# Substitutions in a nanobody against a clostridial nuclease-domain protein

The target was the Phage-Barnase-EndoU-ColicinE5/D-RelE like nuclease 3 domain-containing protein from Clostridia.

Target sequence, possibly a single domain: MFDDGLKFVSIGRIRQDIIDSIIEKYPEFTDILSADTEILFWKDRVKHTERHRKDFVSNEEYELCFEQIPVIIQNPEFISIHPNKDSISFICRFTDHISVAVRLSTDGRLAYRTMYPLRESQLYNYIKQGRAWKV

Starting nanobody, numbered sequentially along the chain: EVQLVESGGGTVQPGGSLRLSCEVSGTVSGDASYGWDRQAPGKQRELVATIFSDGGTYYADSVKGRFAISRDKDKNTVYLEMNNLKPEDTAVYYCDVWYIDSDDGDWDESWGQGTQVTVSS

Every structure and binding outcome described here was computed rather than measured.

## Trial 1: G30S

The nanobody's G30, in CDR1, had no consistent contact with the target. Serine there was strongly disfavored by the calculation, and the variant could not be placed reliably. The loop may need a backbone conformation that glycine adopts more easily, but the contacts offered no explanation.

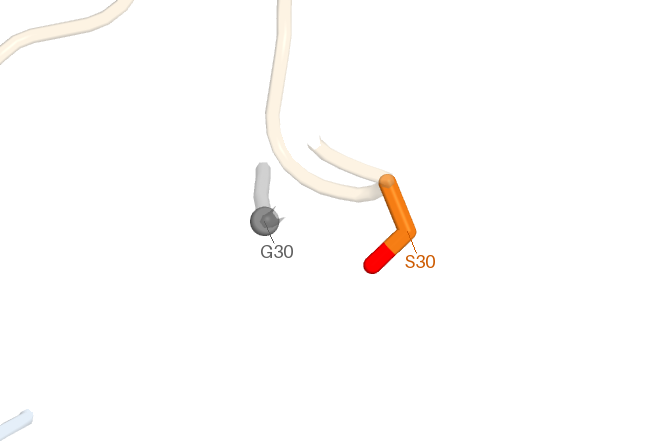
G30S on the earlier pose, with the old side chain gray and the new one orange; target residues, blue in the close-ups, are too distant to draw here. Here and below, any dashes link polar atoms that lie close in one sampled model; the text follows the consensus of the predictions, so the two can differ.

## Trial 2: D108L

D108, in CDR3, only grazed the target's R51. Leucine was predicted to boost binding, and this variant became the working design. L108 found no stable partner, but the pose shifted: the binder's D104 settled against target R113, while its S33 lost a hydrogen bond to target Q122 and some other CDR3 packing disappeared. The benefit was probably indirect, arising from how the loop sat.

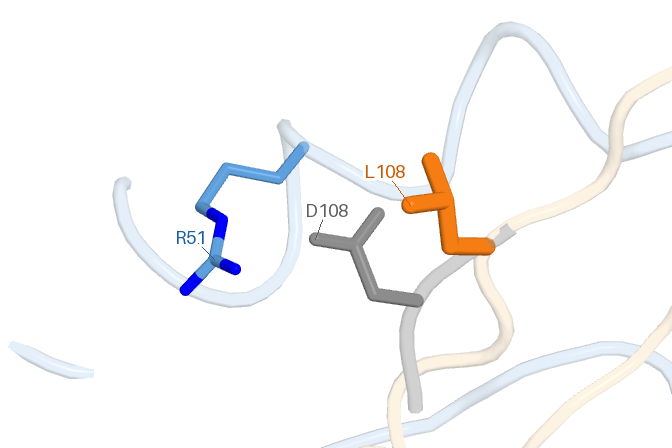
D108L beside the target's R51.

## Trial 3: W98F

W98, in CDR3, lay against the target's R119. With phenylalanine in its place, the nanobody was much less likely to bind, by the model. No dependable pose emerged. An aromatic ring alone was apparently insufficient, and the position may need the broader face of the indole or its hydrogen-bonding NH.

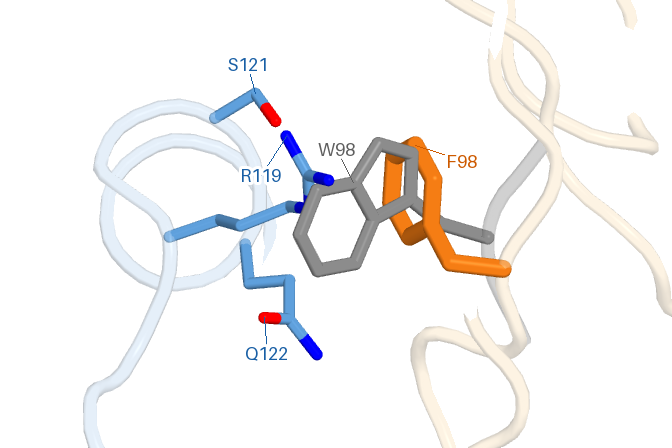
W98F with the target's R119, S121 and Q122.

## Trial 4: G105W

G105, in CDR3, made only glancing contact with the target's Y116. Tryptophan was predicted to diminish binding. It did pack against target H82 and S87, but the pose moved and the binder's F52 came away from target Y124. The added bulk may have gained local contact at the expense of the fit along CDR2.

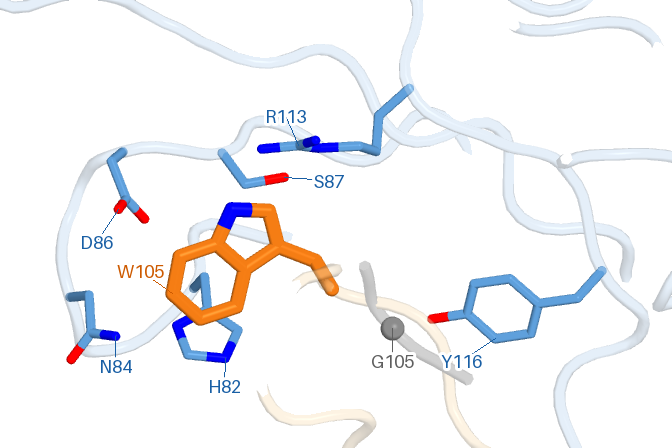
G105W among the target's H82, N84, D86, S87, R113 and Y116.

## Trial 5: G56I+D106S

G56, in CDR2, brushed the target's K128. D106, in CDR3, formed a salt bridge with target R51 and both hydrogen-bonded to and rested on target H52. The double substitution was disfavored by the calculation.

I56 scarcely reached target N125, and S106 kept only the packing on H52. The binder's F52 and D104 also lost packing on target Y124 and R113, respectively. Removing an acid beside an arginine was a plausible cause, although the two substitutions were not tested separately.

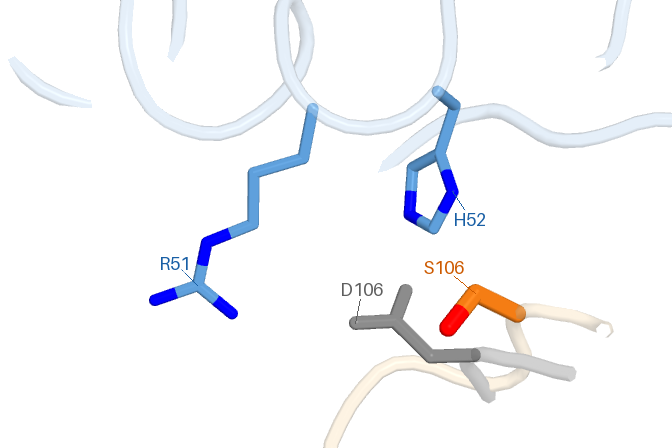
D106S with the target's R51 and H52.

## Trial 6: Y58D+S102K

Y58, in CDR2, packed against the target's S121 and Y124, while S102, in CDR3, skimmed target H82 and N84. Together the substitutions were predicted to diminish binding sharply, and the model settled on no convincing arrangement. Aspartate removed a ring from against a target helix, and lysine added positive charge to a loop facing arginines. Either could have been responsible.

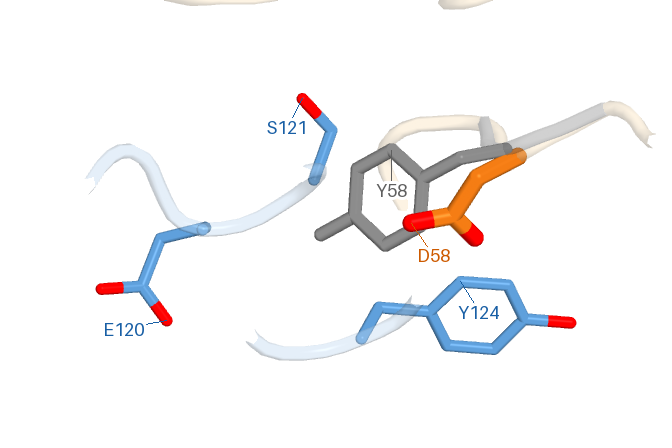
Y58D on the earlier pose, with the target's E120, S121 and Y124.

## Trial 7: D96N

D96, at the base of CDR3, formed a salt bridge with the target's R119. Its neutral counterpart, asparagine, was favored by the calculation and joined D108L in the working design.

N96 hardly touched R119. The binder's W107 regained packing on target H52, and its L47 lost contact with target S121. These changes did not clearly explain the gain. Since the binder's D37 had also paired with R119 at the start, the charge at 96 may have been redundant and costly to bury.

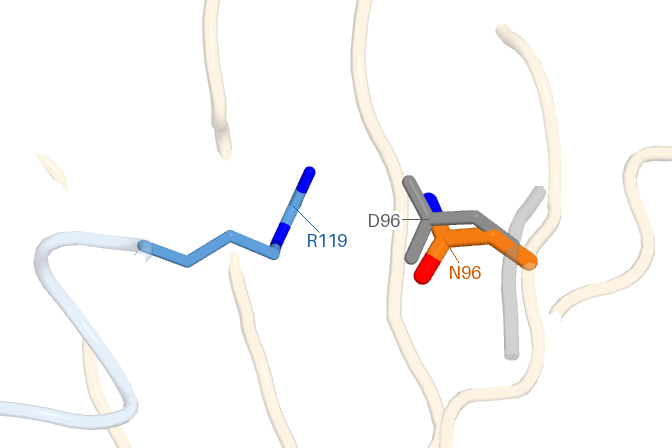
D96N beside the target's R119.

## Trial 8: Y58Q+D104V

The binder's Y58 now lay across target E120, S121 and Y124. D104, in CDR3, made salt bridges with target R45 and R113 and packed against H48 and R113. Replacing both left the nanobody less likely to bind, by the model.

It adopted a different pose, in which neither Q58 nor V104 held a lasting contact. Losing the ring, the charge or both probably loosened the earlier arrangement.

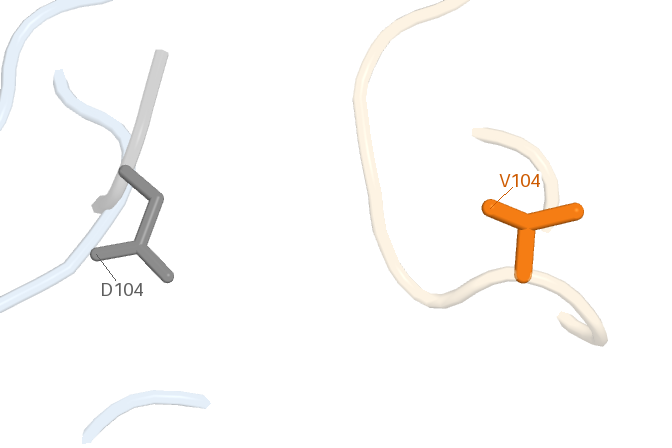
D104V, with the old binder laid onto the new pose and no target residue near enough to draw.

## Trial 9: D106E

The binder's D106 held a salt bridge with the target's R51. Lengthening it to glutamate left predicted binding essentially unchanged, and the substitution was not kept. E106 preserved the salt bridge and added a hydrogen bond to target H48. Either acid seemed adequate here, with the extra bond perhaps offset by the cost of ordering a longer side chain.

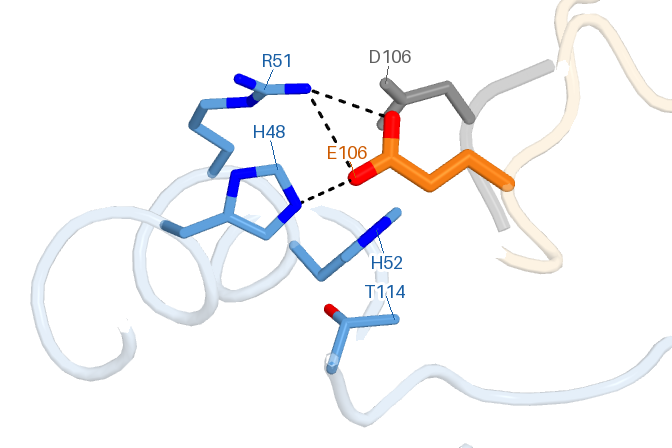
D106E with the target's H48, R51, H52 and T114.

## Trial 10: D106E+E109Y

The binder's D106 was still paired with target R51, while E109, further along CDR3, had no regular partner. This combination was strongly favored by the calculation, and both substitutions entered the working design.

In a shifted pose, Y109 packed against target D55, P117 and R119 and hydrogen-bonded to Q122 and the backbone of P117 and R119. E106 bridged to target R45, R51 and R113 and hydrogen-bonded to H48. The nanobody's framework also engaged, with its Q44 on target V57 and its own R45 bonded to the backbone of target D55. The binder's W98 exchanged packing on target R119 for a hydrogen bond to Y126.

Because D106E alone had made little difference, the gain appeared to require the tyrosine, which offers both a packing surface and a polar tip. The longer acid may still have helped in the new pose.

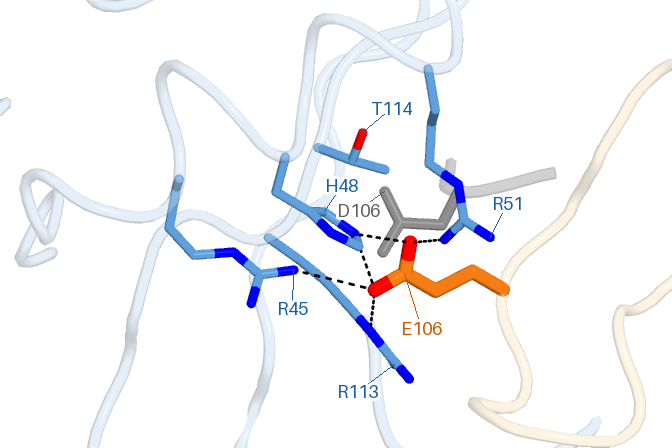
D106E, with the old binder laid onto the new pose, among the target's R45, H48, R51, R113 and T114.

## Trial 11: D104W

The binder's D104 now had a salt bridge with target R51 and a backbone hydrogen bond to target R113. Tryptophan was predicted to diminish binding greatly. W104 leaned on target H48 and R51, while the binder's E106 lost its hold on both. The indole probably crowded the neighboring glutamate, besides removing a charge suited to this basic patch.

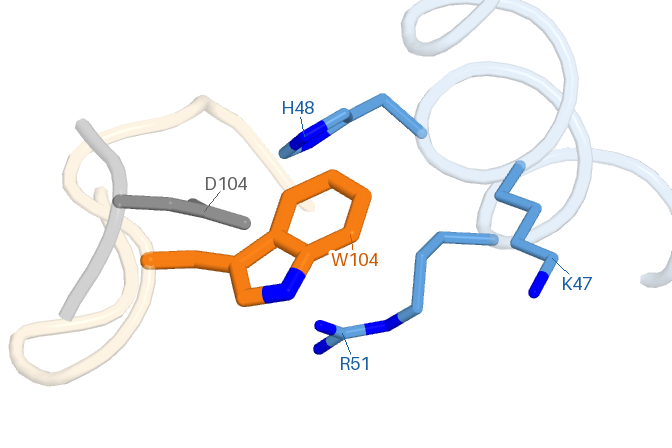
D104W, with the old binder laid onto the new pose, near the target's K47, H48 and R51.

## Trial 12: L108I

The binder's L108 had come to rest against target R51. With its isomer isoleucine, the nanobody was far less likely to bind, by the model. I108 kept no consistent contact, the framework let go of target V57 and D55, and the binder's W98 left target Y116. Branching closer to the backbone may have disturbed CDR3, in keeping with the indirect effect suspected for D108L.

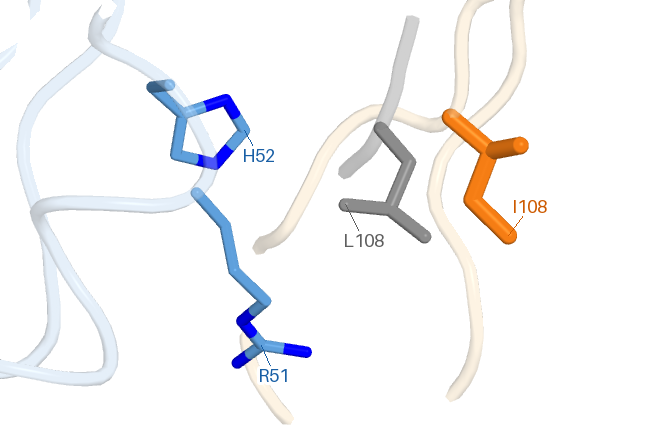
L108I with the target's R51 and H52.

## Trial 13: D101T

D101, in CDR3, was another salt-bridge partner of the target's R51. Threonine was heavily disfavored by the calculation. T101 made no sustained contact, and the framework contacts with target V57 and D55 vanished, as did the bond from the binder's W98 to target Y126. New contacts with target R119 and H52 did not compensate. The aspartate likely helped hold the whole loop in register.

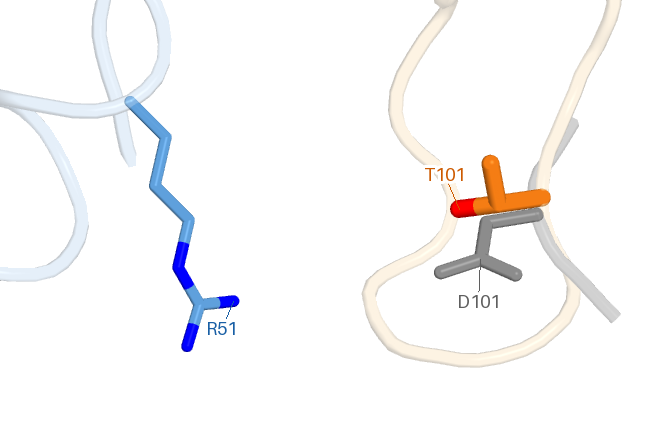
D101T beside the target's R51.

## Trial 14: F52L

F52, in CDR2, covered S121, Y124 and N125 on a target helix. Leucine made the nanobody much less likely to bind, by the model. L52 still reached S121 and N125 but missed Y124. The binder's Y58 also lost target E120, and its E106 lost the salt bridge to target R51. The flat ring seemed necessary to span this helical face and steady the rest of the interface.

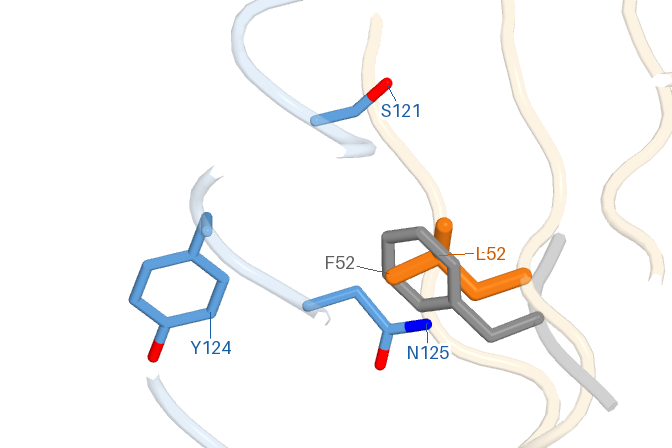
F52L with the target's S121, Y124 and N125.

## Trial 15: Y109S

The binder's Y109 sat among target D55, P117, R119 and Q122, combining packing with hydrogen bonds. Serine was predicted to diminish binding by a wide margin. The pose shifted, and S109 hydrogen-bonded to target K54 and D55 instead, while the binder's W98 came off target Y116 and Q122. Since serine also carries a hydroxyl, the bulk and reach of the ring were probably what mattered.

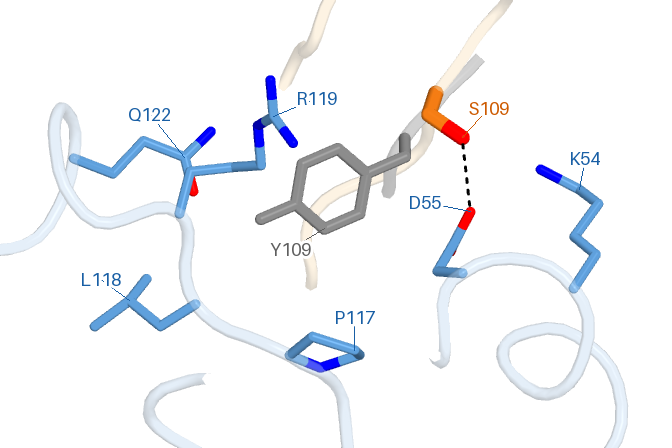
Y109S among the target's K54, D55, P117, L118, R119 and Q122.

## Trial 16: D104Y

The binder's D104, paired with target R51 and backbone-bonded to target R113, was changed to tyrosine. The calculation disfavored it. Y104 retained the backbone bond and packed against target H48, but its own salt bridge was gone, and the binder's E106 lost those to target R45 and R51. The penalty was milder than with tryptophan, yet it again suggested that aromatic packing could not replace charge here.

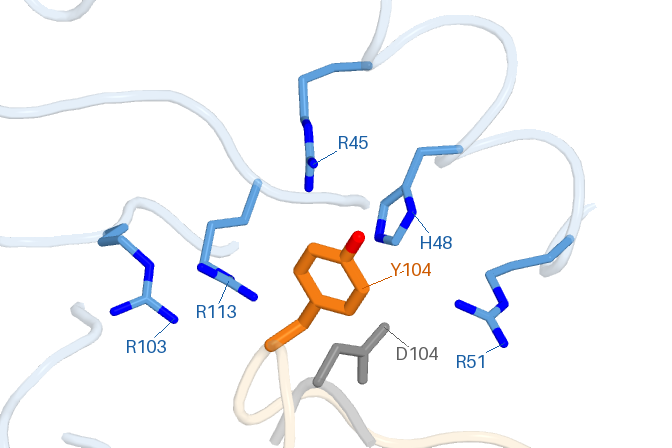
D104Y with the target's R45, H48, R51, R103 and R113.

## Trial 17: Y58S+I100R

The binder's Y58 rested on target E120, S121 and Y124, and I100, in CDR3, on target H82 and P83. The pair was strongly disfavored by the calculation, which gave no trustworthy pose. Serine removed the ring, and arginine put a long cation where a compact hydrophobic residue had fitted. Either might explain the result, as Y58 was never changed alone.

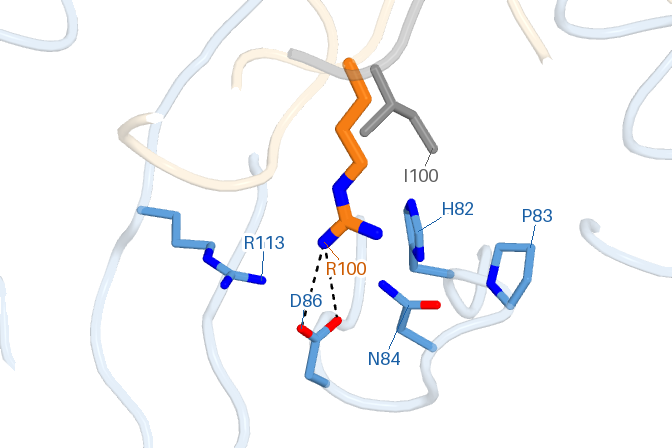
I100R with the target's H82, P83, N84, D86 and R113.

## Trial 18: W107M

W107, in CDR3, packed against the target's P83 and Y116. Methionine was predicted to diminish binding severely. M107 kept only Y116, the framework lost target V57 and D55, and the binder's Y58 lost target E120. A slender, flexible side chain probably could not bridge the proline and tyrosine as the rigid indole had.

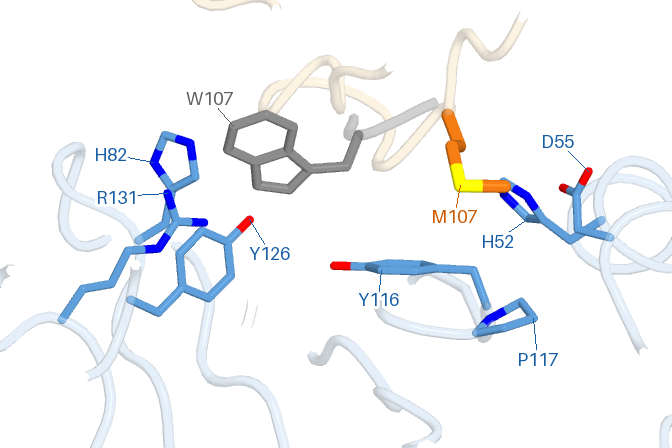
W107M among the target's H52, D55, H82, Y116, P117, Y126 and R131.

## The design carrying D96N+D106E+D108L+E109Y

The best design of the run was the one reached in trial 10. By the model, it was far more likely to bind than the starting nanobody, and its interface was predicted with confidence.

Its sequence: EVQLVESGGGTVQPGGSLRLSCEVSGTVSGDASYGWDRQAPGKQRELVATIFSDGGTYYADSVKGRFAISRDKDKNTVYLEMNNLKPEDTAVYYCNVWYIDSDDGEWLYSWGQGTQVTVSS

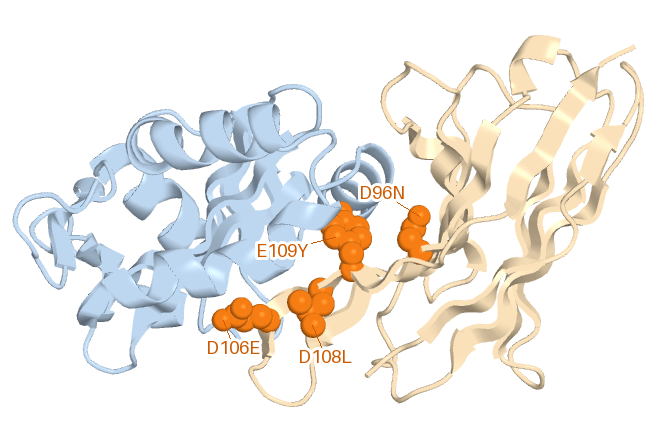
The whole final complex, with the target pale blue, the binder pale orange and the side chains that differ from the start as orange spheres.

## What the predictions favored against this target

Opposite the target's basic patch of R45, R51 and R113, the predictions favored an acidic CDR3, with aspartate at 101 and 104 and glutamate at 106, although aspartate had served equally well at 106 before E109Y. Near target R119 they preferred a neutral asparagine at binder position 96 and a tyrosine at 109, leaving the salt bridge to the framework's D37.

Much of the remaining modelled interface rested on aromatic side chains. The binder's F52 and Y58 covered the target helix from E120 to N125, its W98 met target Y116, Q122 and Y126, and its W107 spanned target P83 and Y116. The binder's I100 and L108 added aliphatic packing.

The predictions argued against shrinking the binder's side chains at 52, 98, 107 or 109, removing the acids at 101 or 104, placing isoleucine at 108, or replacing G30 with serine or G105 with tryptophan. The case for keeping Y58, I100 and a charge at 106 was less certain, because each was lost only alongside another substitution.